A minibinder for a fungal lipid transfer protein

Target, a phosphatidylglycerol/phosphatidylinositol transfer protein from Agaricomycotina: MLLNYLAFATLAAAAAWNPLQLVLPQEQAQVQVPATWAWKDCGDESFLVNVQTLEVSPDPPEPGKPLTLHGTGKVNGLIEDGAYANVLVKAGYVIILKKRFDLCEEAVNNNFTVQCPIDEGYHEITQTVELPREIPKFKYAIQIRGFTADEEDMTCLDITIDFKQPKPF

Starting binder, 83 residues: SVLALLQFFQQLYINIRLAYADNAEKFNEDLDDWFEYATEMYERYEEKLKEAIENGDPDLETYKQIYEVLKGMYEYLKRLVNQ

In silico complex, binder last:
């Protein structure tokens, strides 16, 4: 099944599963710029995944153009088949996507560099998706809540992307 | 695909109606932006429908359905903006 609006879901899912390591000077993710994007790991130390860095390119993303996600994180235990993520994407108060994703199936289907079972340690994921031209230019709130097959907490990630910001004059 | 695009617009229209049925007066800030979006999509896919008719596009029936969904979305939001 091919769904054009799954570009939102692919973007959110890729961000949720990005525990990687790389030598990068990436401190810009903590800068609060109300006209662009931000992310927050809303989990605690008991979560299996702790996101360390997350970058998007281009920033901000543009409808109808490729979007590349690059993230790093620490995985604190084995992630096995059956792990899943609940993803909610809203533009203002309008729900764009509310869907549950099987992590390991999505990793296969989207050719992620990290595949299940995912070992403990540092991980890095780079994923490129195509954004449809029909994406509304709104401020988006993305909530990602990942769980193990046994329903234990794995990932809590909140992302805000503001497509409304006009270019500088 | 064109069918996937139709499904996206159908679901989006449903979700817009749900959002504004419950919260329209409290959150009017985005309503004008939704109307602008709907206007743009309606105009774009009106043109694509005309092209599909002229060119005998095999997806013609799907483009007709996209047009009707966007027309509905446009008229709904126009009514809300003007109340």
């Amino acid at each position: 099944m091919l769904l054009n609006y799954l570009a939102f879901a692919t973007l959110a899912a890729a961000a949720a599963w990005n525990p990687l390591q790389l030598v990068l000077p990436q401190e810009q993710a903590q800068v609060q710029v109300p006209a662009t994007w931000a992310w927050k790991d809303c989990g605690d130390e008991s979560f299996l995944v702790n996101v360390q860095t997350l970058e998007v390119s281009p920033d901000p993303p543009e409808p109808g153009k490729p979007l590349t996600l690059h993230g790093t994180g620490k995985v604190n235990g084995l992630i096995e088949d059956g792990a899943y993520a609940n993803v909610l994407v809203k533009a203002g108060y309008v729900i764009i996507l509310k869907k549950r994703f099987d992590l390991c199936e999505e990793a296969v289907n989207n050719n992620f560099t990290v595949q299940c079972p995912i070992d403990e340690g540092y991980h890095e994921i780079t994923q490129t998706v195509e954004l449809p031209r029909e994406i509304p230019k709104f401020k988006y709130a993305i909530q990602i809540r990942g769980f193990t097959a046994d329903e234990e907490d794995m990932t809590c990630l909140d992302i805000t992307i503001d497509f409304k910001q006009p270019k500088p004059f | 695909s064109v069918l996937a695009l139709l499904q996206f617009f159908q679901q989006l229209y449903i979700n817009i109606r749900l959002a504004y049925a419950d919260n329209a007066e409290k959150f009017n800030e985005d309503l004008d932006d939704w109307f602008e979006y709907a206007t743009e999509m309606y105009e774009r896919y009106e043109e694509k429908l005309k092209e599909a008719i002229e060119n005998g596009d095999p997806d013609l029936e799907t483009y007709k359905q996209i047009y009707e969904v966007l027309k509905g979305m446009y008229e709904y939001l126009k009514r809300l903006v003007n109340q």

The target site comprises strand residues A91, V94, I95 and I96 and nearby loops bearing Y93, R133, E134, P136, F138 and K164. The binder meets it with two helices. All structures and outcomes here are computed, with nothing measured in a laboratory. Each variant is made from the baseline, the best design so far, and compared with it.

1. L5G, Q7A and F8L alter helix 1, where L5 rests against target E134, F8 meets target Y5, and Q7 has no lasting partner. Given these changes, the variant is expected to fall far short of the baseline in binding. No reliable pose emerges. Lost nonpolar surface and glycine's poor helix propensity may both contribute.

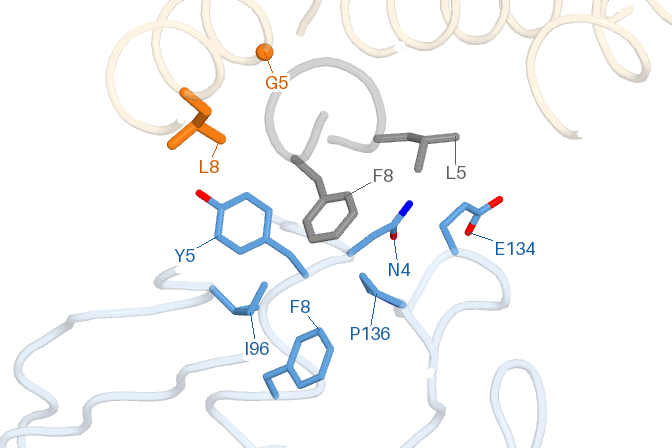
Binder changes F8L and L5G near target Y5, I96 and E134, with old side chains gray, new ones orange and target residues blue. The close-ups each come from a single predicted structure, whose polar contacts are dashed; the discussion ignores those that don't recur across predictions.

2. A4K, L5R and I16V replace residues that respectively graze target L2 and Y5, lean on E134, and cover V94. If tested, this variant should come out well behind the baseline. Its placement is uncertain. Arginine could in principle pair with E134, but any such benefit fails to show in this combination.

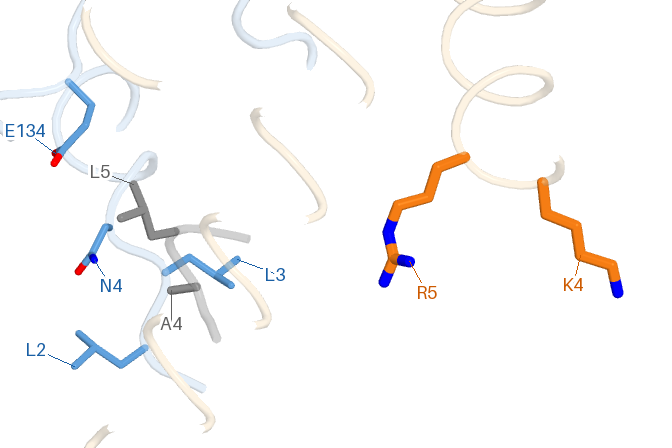
Binder changes A4K and L5R near target L2, L3, N4 and E134.

3. F27L shrinks a helix 2 residue that only brushes target Y93. The prediction is essentially no change from the baseline. Leucine finds no persistent partner, suggesting that the ring contributes little at this stage. F27 is retained.

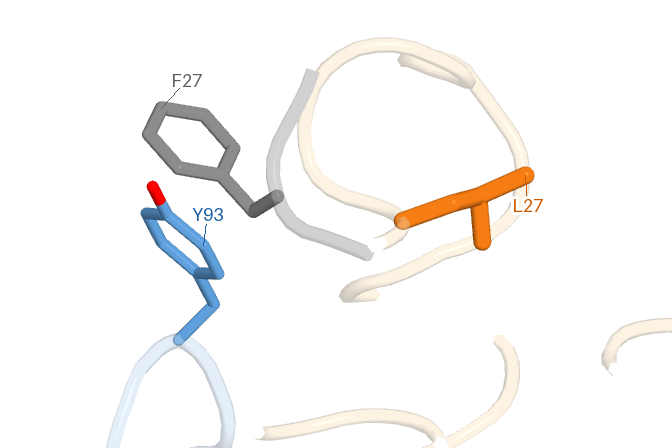
Binder change F27L beside target Y93.

4. I16N puts a polar amide in place of the helix 1 isoleucine lying on target V94. With the binder so modified, predicted affinity falls sharply. No dependable complex results, probably because valine's methyl groups cannot replace the hydrogen bonds that an amide loses on leaving water.

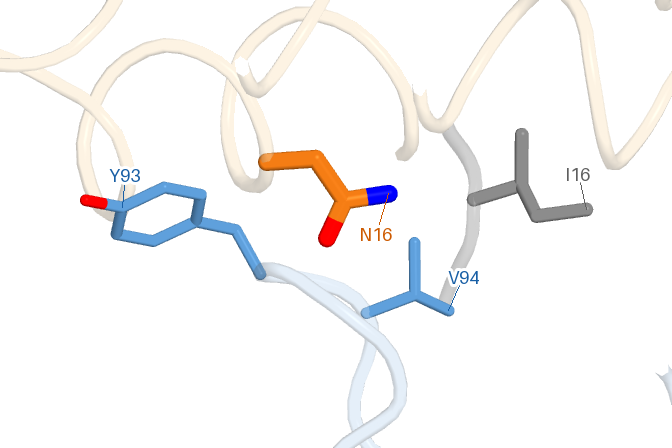
Binder change I16N beside target Y93 and V94.

5. K48Q removes a helix 2 positive charge close to the likewise positive target R133. Against the baseline, the variant is computed to be far worse. Q48 has no stable target contact and the binder moves, with L5 and F9 leaving target E134 and A19 leaving V94. Relieving repulsion would ordinarily help, and the local contacts do not explain the shift.

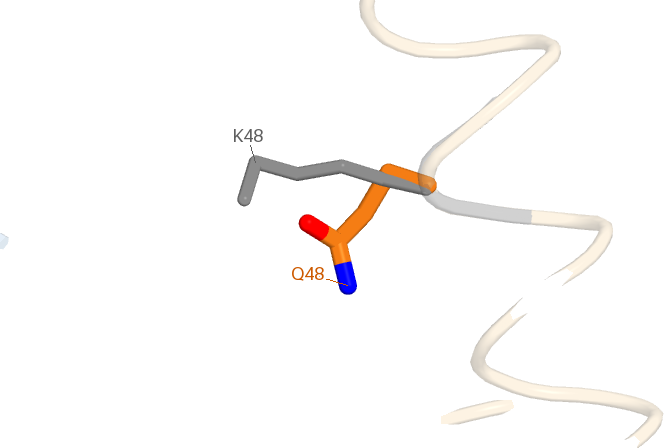
Binder change K48Q, with no target residue near enough to draw.

6. W34S removes the helix 2 indole that spans target A91, V94, P136 and F138. Carrying it, the binder is severely impaired in modelled binding. It cannot be placed with confidence. Serine is presumably too small and polar to cover this hydrophobic patch between strand and loop.

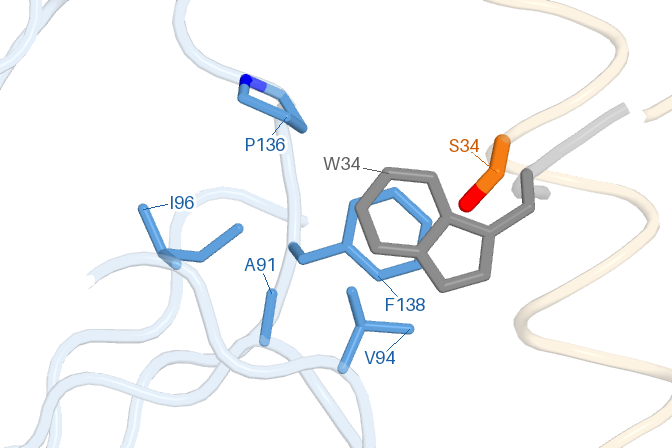
Binder change W34S among target A91, V94, P136 and F138.

7. Y37R replaces a helix 2 tyrosine that lies on target P136 and hydrogen-bonds to the E134 backbone. The variant is expected roughly to equal the baseline. Arginine lacks that bond but lies along P136 and F138. In a shifted pose, binder D22 hydrogen-bonds to target Y93 and joins N23 in packing against it, while L5 and F9 leave E134 and D30 leaves F138. Gains and losses appear to cancel, and Y37 stays.

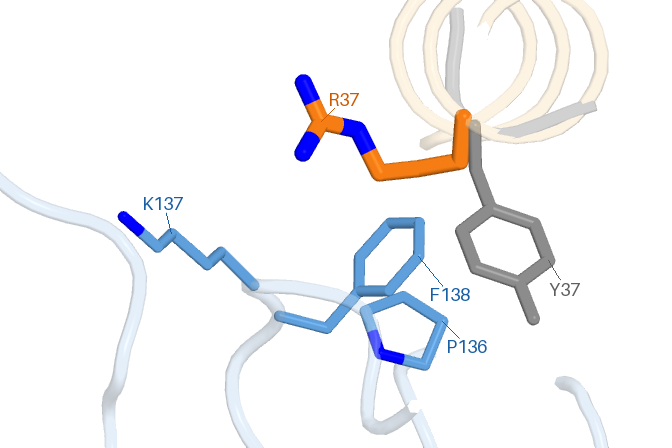
Binder change Y37R beside target P136, K137 and F138.

8. Y45D exchanges a helix 2 tyrosine that both covers and hydrogen-bonds to target E134. This variant should finish far behind the baseline. No trustworthy pose is found. Aspartate likely forfeits both interactions while bringing negative charge toward the glutamate.

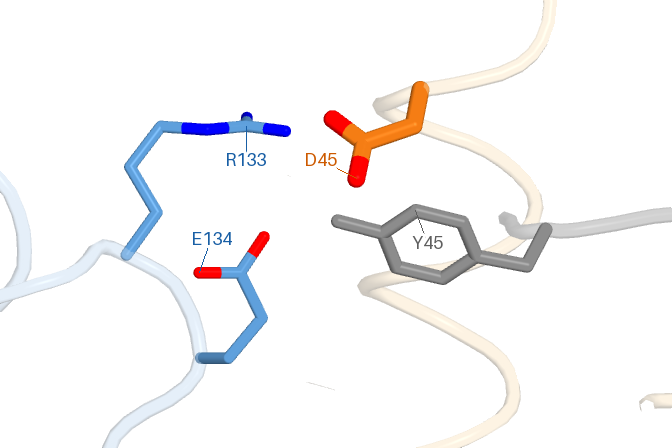
Binder change Y45D near target R133 and E134.

9. F8Q swaps the helix 1 ring that meets target Y5 for a flexible amide. The computed result is a large regression from the baseline, with no well-defined complex. This single change suggests that position 8 needs nonpolar bulk, consistent with variant 1, although leucine's effect is not isolated there.

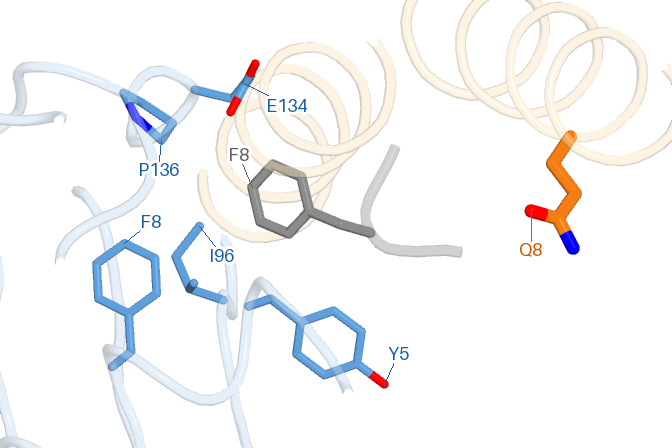
Binder change F8Q near target Y5, I96, E134 and P136.

10. S1T, L5N and D30V come together. Binder S1 skims target L2, L5 rests on E134, and D30 touches F138 and forms a salt bridge with K164. Predicted affinity drops steeply, and the binding mode is unresolved. Asparagine and valine are both mediocre helix formers, but responsibility cannot be assigned to any one change.

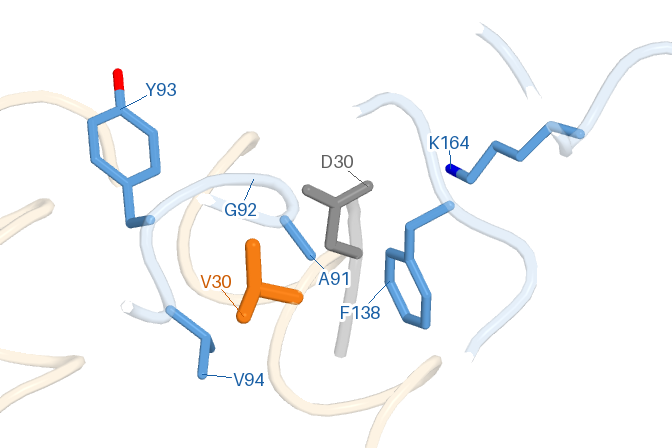
Binder change D30V near target Y93, F138 and K164.

11. L3R and Q7E alter helix 1 positions with no lasting target contact, while D30E lengthens the acid that meets target F138 and K164. Relative to the baseline, the variant is predicted to be better. E30 turns to target G92 and Y93, hydrogen-bonding to the Y93 backbone. Binder R3 and E7 remain clear of the target but are spaced suitably for a helix-stabilizing ion pair. Either effect might help, and all three changes enter the new baseline.

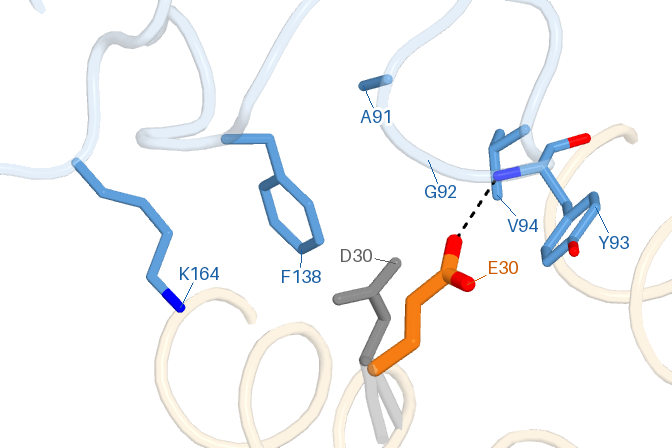
Binder change D30E near target G92, Y93, F138 and K164.

12. N23S alters the loop between helices 1 and 2, where the asparagine makes no sustained target contact. With it, the binder is expected to be greatly weakened in binding, and no reliable pose remains. Interface contacts offer no explanation, though asparagine may help shape the turn.

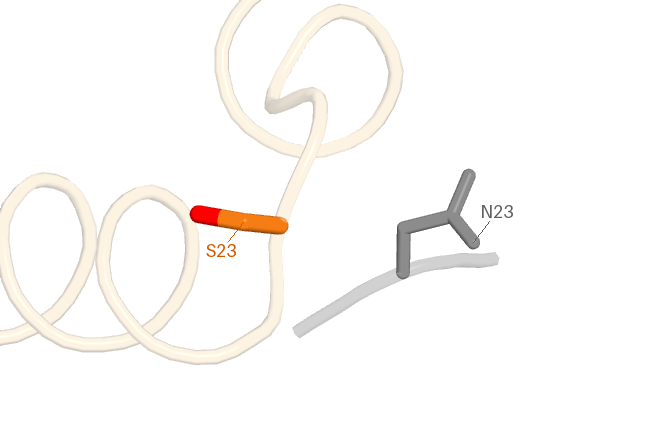
Binder change N23S, with no target residue near enough to draw.

13. L12V shortens a helix 1 side chain in light contact with target V94, I96 and P136. The variant is predicted to bind far less well than the baseline. Its pose is uncertain. Leucine may seal the hydrophobic patch better than its faint contacts imply, or β-branched valine may unsettle the helix.

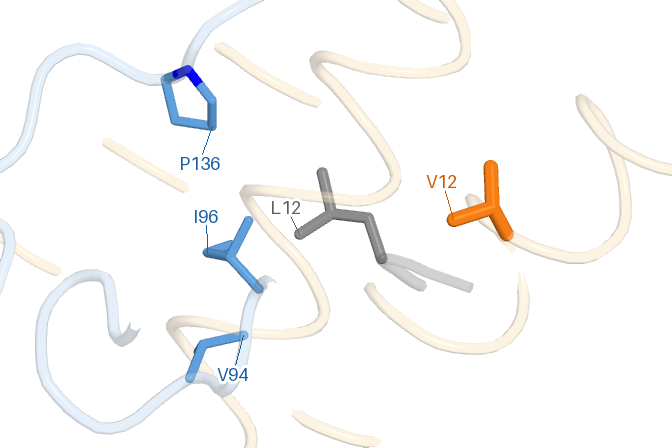
Binder change L12V near target V94, I96 and P136.

14. A4N, I16M and Y37H replace a residue grazing target N4, the isoleucine on V94, and the tyrosine on P136 and the E134 backbone. If tested, the combination should trail the baseline widely. No credible complex forms. Since arginine is tolerated at position 37, losing that tyrosine need not be the cause, and altered fit against V94 is another candidate.

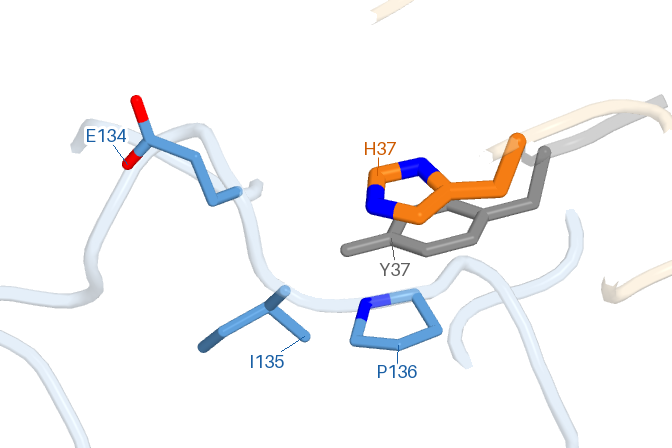
Binder change Y37H beside target E134, I135 and P136.

15. F8S, Q11K and W34T change the ring now resting on target N4, a glutamine with no regular partner, and the indole over A91, V94, P136 and F138. The prediction is a major step back from the baseline, without a settled pose. Loss of both aromatics is the likely reason, in keeping with variants 6 and 9.

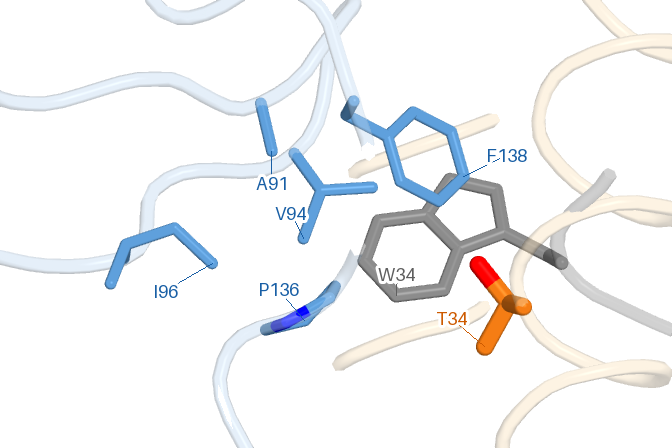
Binder change W34T among target A91, V94, P136 and F138.

16. A19R enlarges a helix 1 residue tucked against target Y93 and V94. Modelled affinity declines heavily, and the binder has no convincing placement. Arginine probably crowds a spot where a methyl group permits close approach to the strand.

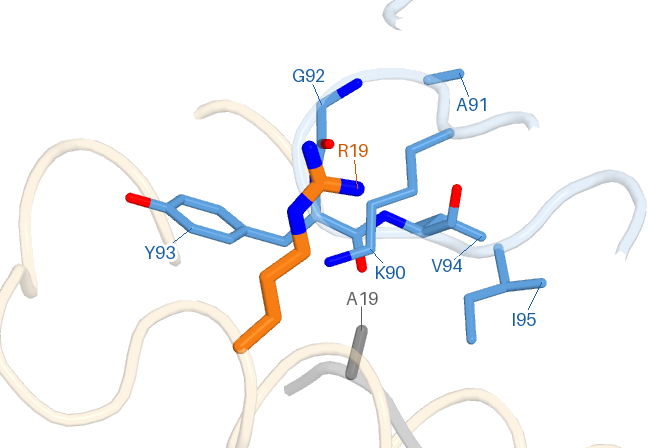
Binder change A19R near target K90, Y93, V94 and I95.

17. E30G removes the helix 2 side chain at the position that contacts target G92 and Y93 and bonds to the Y93 backbone. Compared with the baseline, the variant is computed to be better. G30 merely brushes target F138, but binder D22 now hydrogen-bonds to Y93, and N23 and K26 close against it. The vacated space plausibly lets this end of the helical pair settle around the tyrosine. This becomes the baseline.

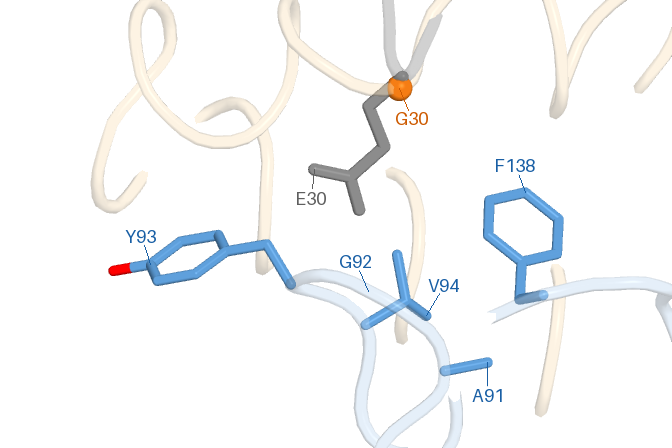
Binder change E30G near target G92, Y93, V94 and F138.

18. D32E lengthens a helix 2 acid that has no enduring target contact. Carrying it, the binder is about unchanged in predicted binding. Glutamate also stays off the target, so the position appears indifferent to which acid it holds. D32 is kept.

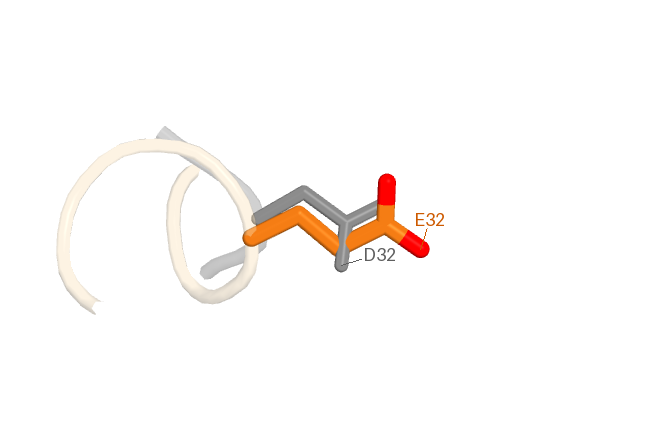
Binder change D32E, with no target residue near enough to draw.

The best design overall is variant 17, which differs from the start by L3R, Q7E and D30G. It has a confidently modelled interface and is predicted to bind far better than the starting binder.

Final binder: SVRALLEFFQQLYINIRLAYADNAEKFNEGLDDWFEYATEMYERYEEKLKEAIENGDPDLETYKQIYEVLKGMYEYLKRLVNQ

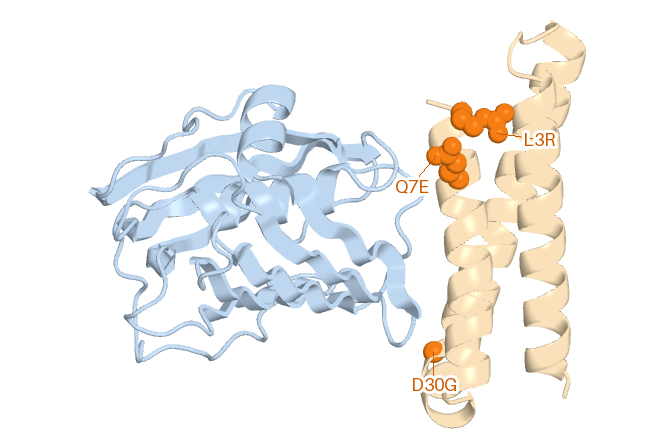
The final complex, with the target pale blue, the binder pale orange and side chains that differ from the start as orange spheres.

The predictions favor a hydrophobic center on the binder: a large aromatic, W34, over target A91, V94, P136 and F138, with I16 on V94, L12 alongside and a small A19 against Y93 and V94. Nearby, binder N15 hydrogen-bonds to the target I95 backbone and F8 supplies nonpolar bulk near the target's N-terminus. Target E134 is best met by the hydrogen-bonding ring of Y45, surrounded by binder L5, F9 and M41. Position 37 accepts tyrosine or arginine along target P136.

At the other end, the models prefer glycine at binder position 30, with D22, N23 and K26 gathered around target Y93, F27 on V94, and D33 keeping a salt bridge to K164. They disfavor polar replacements at binder positions 8, 16 and 34, valine at 12, arginine at 19 and aspartate at 45. They also favor leaving N23 and K48 in place, although neither residue's direct contacts account for its sensitivity.